User: How does an antibody grip a site where aromatic rings lie among acidic side chains and lysines? The target is UPF0292 protein AF_0905 from Archaeoglobus fulgidus.

Target: MEDYKPFFEAIDELKEKSENGWVVVVEGKKDVRSLRAIGVSGEIVVFTGYASTADTLKDRKVIILTDSDAKGMEIEKGLVEALKTYGKIPDVEIKRKIFSNVRKEISKVEEISAFYEKISGIEL

Starting Fv: VH: EVQLVQSGAEVKKPGSSVKVSCKASGGTFSDYAISWVRQAPGQGLEWMGRIIPIFGDANYAQKFQGRVTITADESTSTAYMELSSLRSEDTAVYYCAREGYYESGKTYYFDYWGQGTLVTVSS VL: NFMLTQPHSVSESPGKTVTISCTRSSGSIADNYVKWYQQRPGSAPTTVIYEDNQRPSGVPDRFSGSIDSSSNSASLTISGLKTEDEADYYCQSYDSSTYHWVFGGGTKLTVL

Computed backbone of the complex, before any changes:
Amino acid sequence: MEDYKPFFEAIDELKEKSENGWVVVVEGKKDVRSLRAIGVSGEIVVFTGYASTADTLKDRKVIILTDSDAKGMEIEKGLVEALKTYGKIPDVEIKRKIFSNVRKEISKVEEISAFYEKISGIEL
Amino acid sequence: EVQLVQSGAEVKKPGSSVKVSCKASGGTFSDYAISWVRQAPGQGLEWMGRIIPIFGDANYAQKFQGRVTITADESTSTAYMELSSLRSEDTAVYYCAREGYYESGKTYYFDYWGQGTLVTVSS
Amino acid sequence: NFMLTQPHSVSESPGKTVTISCTRSSGSIADNYVKWYQQRPGSAPTTVIYEDNQRPSGVPDRFSGSIDSSSNSASLTISGLKTEDEADYYCQSYDSSTYHWVFGGGTKLTVL
């Protein structure tokens, strides 16, 4: 029997930070739709390039929520580096918390809403 | 308009090294990864590796690990590929290509290509 | 790691339709979007299909792409074949675990 309590706690932390002005960076439009479906209400920005995305976010509190795979990690590393030039340290830990206990089932942000519905029984 | 202009053709002896340049213009160099792809005469395309210029880290195909070094210079908007310990089978056209990013579902593909650089390895 | 297998060559007459297949050896063809490149002799490749079935601006609508999950393959279809379509065609995808690009072996299209 899988224990999904850490997953739900990470989702709650994400939603709370989003409500308190943190901007979430994702890889694509399907990720935005997935996060909206589970109740992430704050600003979500889609990655459009390392320097350009970082410049848009240089004065903001940032959560990086790219996919939990090699491509998503490469984008995360590049954005962390680009934001560092503005003295900004983005939150990369929420992504780790979300995926660490469910990596066998999902690896993409776009999969979160369907998975959430499946394991919670809550229709979204 | 985005352009990738590569250095000229080279003739090399076995055992030597070659360094090919790829100068980008018409876009934001630090937004994109640059990949290197080669094509031996009469053969298909073969991905060698890529660099993310703003990060400065490169990722290599396993076949080329240990012989290829990919670097970038943001100040000149130029990427470089160096291949060492050259053999006759390294004779090929070497291309640089930009990895484009699109919102439509995490679409990534080579949206702009350099003109190619012929490297001939002969004894 | 997986391979993308294409027929070595195909040929067809002007005005007819040709289909070029791209079969993935392991894992699902649907895991990552498939791209198609056209390469004329002496030139760098150019993109004719991305996101499995989308055309970049300037690519004629007689070029189309599709995915067949049952055969684990992608297809490039060219209708109304023109002599200018004579070229090499490559499919491309990537390995999600390494983010390494994989090209198909290429298909030479001859227009007779």

Reply: It has to cover nonpolar surface while giving partners to the charges it shields from water. All structures and binding changes here are computed, not measured. Numbering is sequential along each chain.

Initially, heavy Asp31 hydrogen-bonds to target Tyr50 through Ser52, heavy Ile52 and Ile54 rest against Tyr50, and heavy Arg50 pairs with target Glu74. CDR-H3 reaches target Phe47 and an acidic cluster.

User: What does heavy A33H do?

Reply: Ala33, in CDR-H1, has no lasting target contact. Predicted binding is essentially unchanged, so the mutation is not kept. His33 hydrogen-bonds to target Tyr50, but the pose shifts and heavy Asp31 loses its backbone-to-backbone bond to that residue, possibly cancelling the gain.

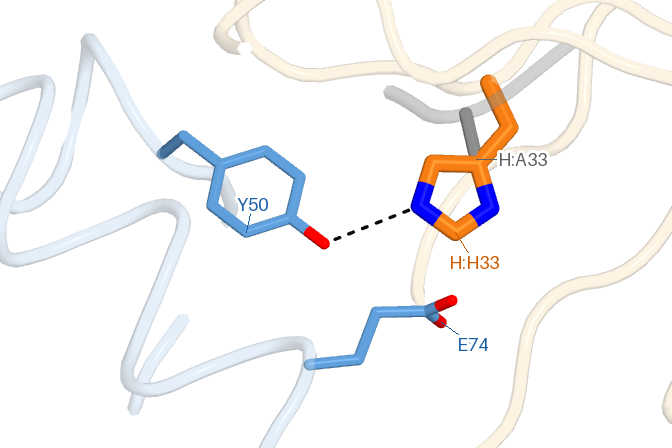
Heavy A33H near target Tyr50 and Glu74, with the old side chain gray, the new orange and target residues blue. In every panel, a dashed line is a polar contact in that particular model; some don't hold up in repeat predictions, and the text doesn't count them.

User: And heavy D57E with Y108W?

Reply: Asp57 in CDR-H2 has no regular partner, while Tyr108 in CDR-H3 hydrogen-bonds to target Glu27 and lies against Lys71 and Ile75. The pair is predicted to improve binding and becomes the best design so far. Glu57 forms a salt bridge with target Lys77. Trp108 gives up the hydrogen bond but adds target Phe47 and Tyr50 to its packing. The longer acid, the broader ring or both may be responsible.

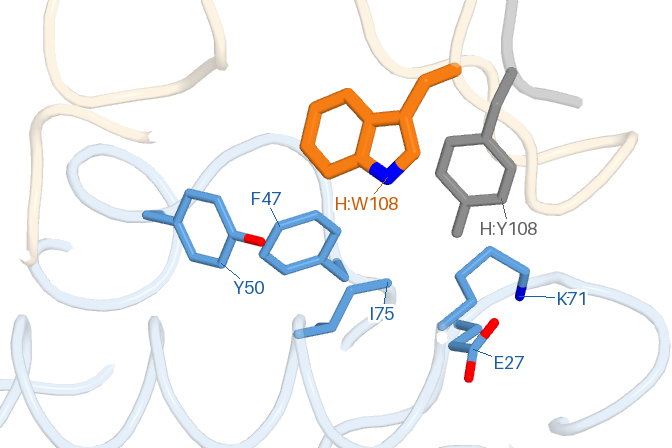
Heavy Y108W among target Glu27, Phe47, Tyr50, Lys71 and Ile75.

User: What about adding heavy G27Y, F55Y, K106R and T107D?

Reply: Gly27 and Thr107 make no consistent contact. Phe55 covers target Lys77, Gly78 and Glu81, and Lys106 bridges to target Asp31, Asp67 and Glu110. The set is predicted to be tolerated, without gain, and is dropped. Arg106 adds a salt bridge to target Glu27 but approaches Lys108, so repulsion may offset attraction. Asp107 pairs with target Lys71, and neither tyrosine adds contacts.

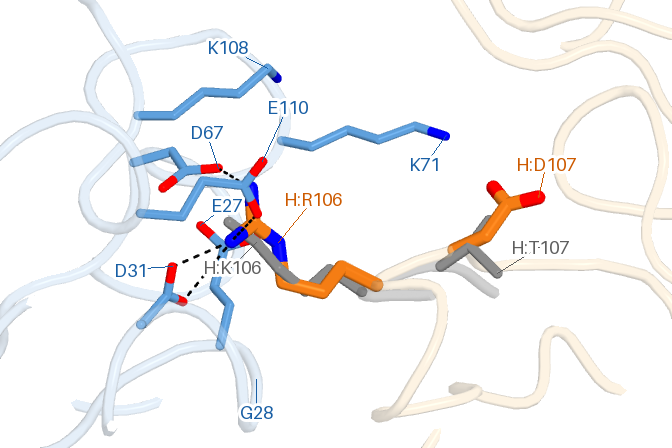
Heavy K106R and T107D with target Glu27, Asp31, Asp67, Lys71, Lys108 and Glu110.

User: Suppose it is just heavy F55Y, K106R and T107D?

Reply: These replace the same helix-facing ring, acid-bound lysine and unengaged threonine. Predicted binding is weaker than for the best design so far. Here Asp107 finds no partner, and Arg106 sits near the positive target Lys71, which may be costly. The contacts do not explain why omitting G27Y matters.

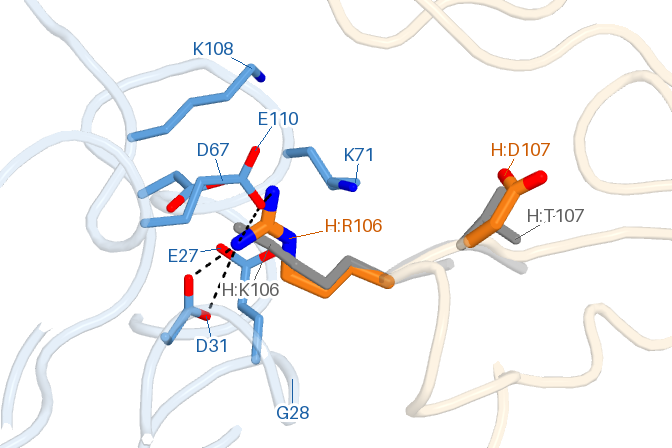
Heavy K106R and T107D beside target Asp31, Asp67, Lys71 and Glu110.

User: How about heavy G27Y, F55Y and K106R?

Reply: Again Gly27 starts free, Phe55 on the target helix and Lys106 among the acids. This variant is expected neither to help nor to hurt, and is set aside. Tyr27 stays unengaged and Tyr55 packs as phenylalanine does. Arg106 gains a bridge to target Glu27, perhaps balanced by its closeness to Lys71.

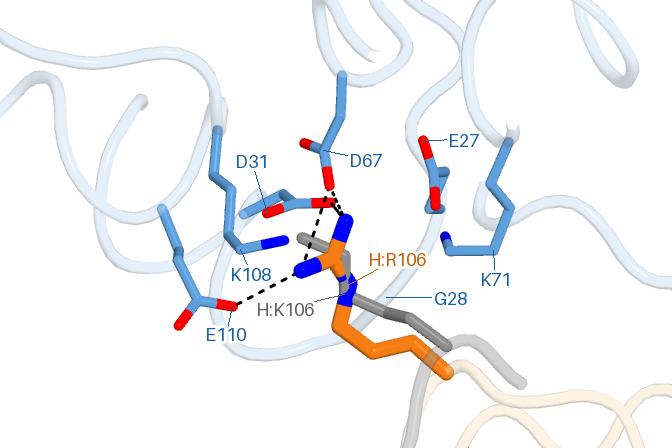
Heavy K106R with target Glu27, Asp31, Asp67, Lys71 and Glu110.

User: What happens with heavy A33H, N59Y and K106R?

Reply: Ala33 lacks a partner, Asn59 in CDR-H2 grazes target Glu74, and Lys106 occupies the acidic cluster. The mutations are predicted to be harmless but bring no advance, so none is kept. His33 packs against and hydrogen-bonds to target Tyr50, while Tyr59 only brushes Glu74. Losing the bridge to target Asp67 and backbone bonds from CDR-H1 may counter any benefit.

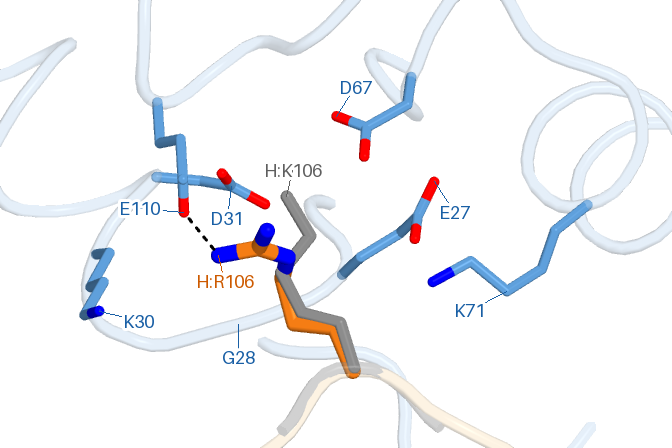
Heavy K106R near target Glu27, Asp31, Asp67 and Glu110.

User: And heavy F55Y, E103G and K106R?

Reply: Glu103 in CDR-H3 leans on target Val46, with Phe55 and Lys106 placed as before. Predicted binding stays level, and the best design so far stands. Gly103 only skims the target, and Tyr55 keeps the old packing. Arg106 again bridges to target Glu27 while nearing Lys71, plausibly an even trade.

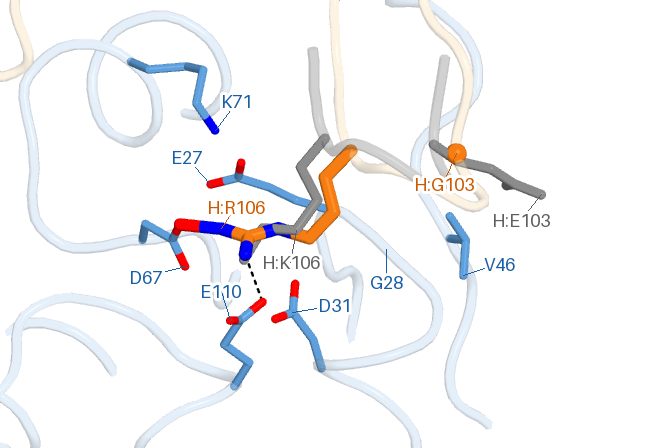
Heavy K106R and E103G with target Glu27, Asp31, Val46, Asp67 and Lys71.

User: What of heavy A33H and K106R with light N32D and T98L?

Reply: Of the old residues, only heavy Lys106 holds the target, mainly through its acids. This combination is predicted to be advantageous, and all four mutations carry forward. Heavy His33 engages target Tyr50, and heavy Arg106 bridges to Glu27, Asp31, Asp67 and Glu110 with no positive neighbor close by. Light Asp32, in CDR-L1, pairs with target Lys71, while light Leu98 makes no lasting contact. Compensating that lysine may make the arginine easier to accommodate, but no variant isolates the cause.

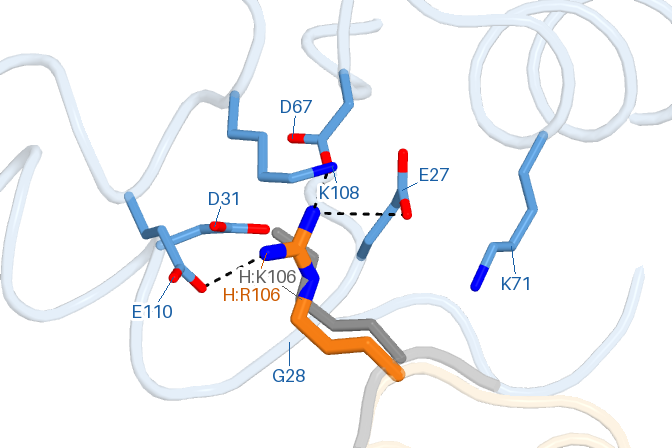
Heavy K106R amid target Glu27, Asp31, Asp67, Lys71 and Glu110.

User: From there, what do heavy F55Y and T107D do?

Reply: Phe55 now touches target Lys77 and Gly78, and Thr107 remains free. Predicted binding is about the same, so neither is adopted. Tyr55 reaches target Glu81 and Asp107 pairs with Lys71, but heavy Arg106 nears target Lys108, a possible counterweight.

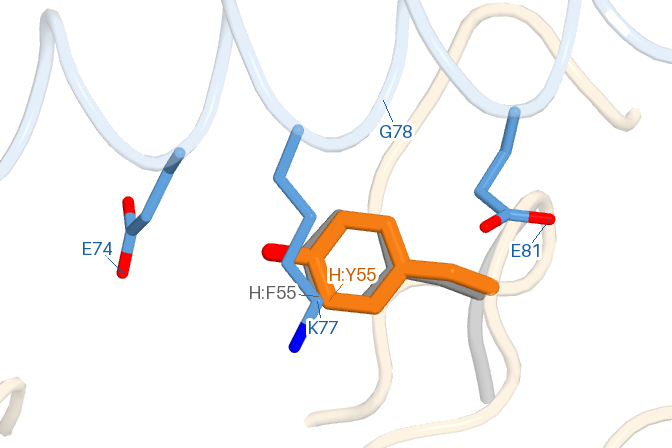
Heavy F55Y against target Glu74, Lys77, Gly78 and Glu81.

User: And heavy F55Y with N59Y?

Reply: Phe55 rests on target Lys77 and Gly78, and Asn59 hardly meets Glu74. The pair is predicted to be neutral and is left out. Tyr55 adds target Glu81, whereas Tyr59 has no stable contact, suggesting its ring buries little.

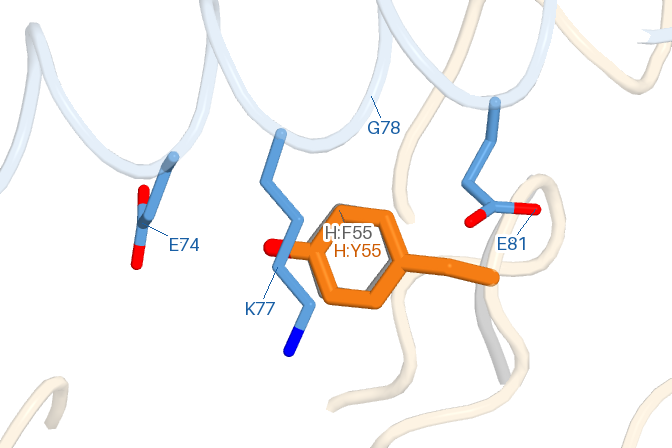
Heavy F55Y beside target Glu74, Lys77, Gly78 and Glu81.

User: What if heavy G27Y joins F55Y and N59Y?

Reply: Gly27 is off the interface, and the other two start as just described. Predicted binding again matches the best design so far, which stays. Tyr55 reaches target Glu81, but Tyr27 and Tyr59 find no partners. New hydrogen bonds to the target backbone elsewhere bring no evident benefit.

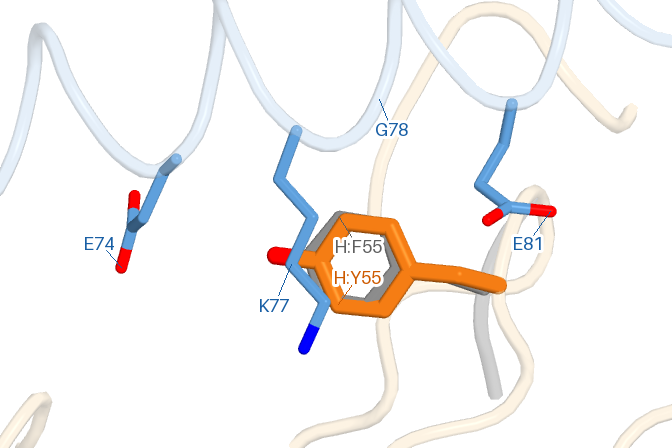
Heavy F55Y with target Glu74, Lys77, Gly78 and Glu81.

User: What does heavy Y101F do alone?

Reply: Tyr101 in CDR-H3 hydrogen-bonds to the backbone of target Glu27 and lies against Phe47 and Ile75. The mutation is predicted to impair binding, so tyrosine stays. Phe101 preserves the packing but cannot make that bond. The salt bridges from heavy Arg106 to target Glu27 and light Asp32 to target Lys71 also disappear, suggesting the hydroxyl helps position the surrounding loops.

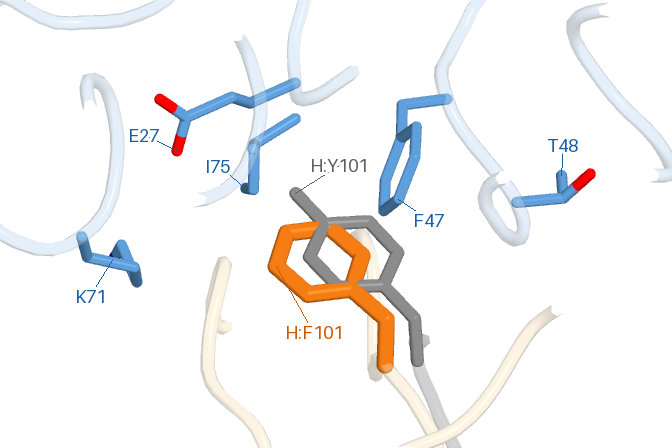
Heavy Y101F among target Glu27, Phe47, Thr48, Lys71 and Ile75.

User: How about heavy E103G with T107D?

Reply: Glu103 touches target Val46, and Thr107 has no partner. Predicted binding is slightly stronger, and both mutations are kept. Gly103 makes no stable contact, while Asp107 joins light Asp32 at target Lys71. Added attraction or a more flexible loop may contribute, though each mutation also appears in variants without a gain.

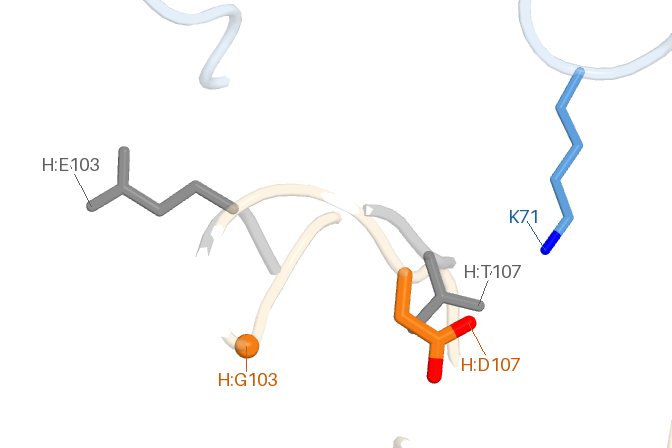
Heavy E103G and T107D near target Lys71, with the old binder laid onto the new pose.

User: And heavy T28N with F55W?

Reply: Thr28 in CDR-H1 grazes target Ala51 and Ser52, and Phe55 covers Lys77, Gly78 and Glu81. The pair is predicted to be merely tolerated and is not retained. Asn28 remains peripheral. Trp55 lies on target Glu74 and Lys77, and heavy Glu57 loses its salt bridge, so the larger ring seems only to exchange contacts.

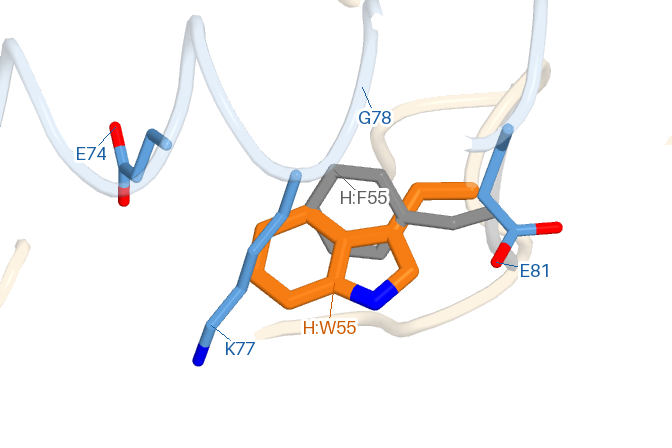
Heavy F55W against target Glu74, Lys77, Gly78 and Glu81.

User: Which design is best overall, and what does this target want?

Reply: The best carries heavy A33H, D57E, E103G, K106R, T107D and Y108W with light N32D and T98L. Its predicted binding is far stronger than the starting design's, and its interface is modelled with confidence.

Sequence: VH: EVQLVQSGAEVKKPGSSVKVSCKASGGTFSDYHISWVRQAPGQGLEWMGRIIPIFGEANYAQKFQGRVTITADESTSTAYMELSSLRSEDTAVYYCAREGYYGSGRDWYFDYWGQGTLVTVSS VL: NFMLTQPHSVSESPGKTVTISCTRSSGSIADDYVKWYQQRPGSAPTTVIYEDNQRPSGVPDRFSGSIDSSSNSASLTISGLKTEDEADYYCQSYDSSLYHWVFGGGTKLTVL

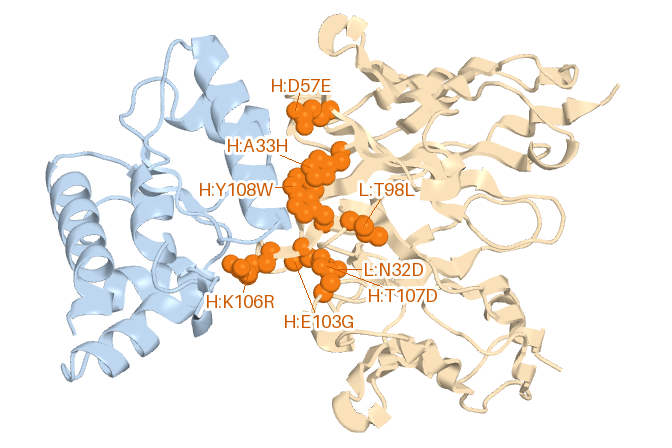
The whole complex, with the target pale blue, the binder pale orange and side chains that differ from the start as orange spheres.

The predictions favor aromatic cover for target Phe47 and Tyr50, supplied by heavy Tyr101, Trp108 and His33, with nonpolar heavy Ile52, Ile54 and Phe55 alongside. Heavy Asp31 supplies hydrogen bonds around target Ser52.

They also favor matched charges: a long positive side chain at heavy 106 for the acidic cluster, heavy Arg50 for target Glu74, heavy Glu57 for target Lys77, and acids at light 32 and heavy 107 for target Lys71. Since the gains come from combined mutations, individual credit remains uncertain.

Extra bulk at heavy 27, 55 or 59 shows no clear predicted benefit. The predictions argue against removing the hydroxyl of heavy Tyr101, and suggest caution with charges left unpaired or placed beside like charges.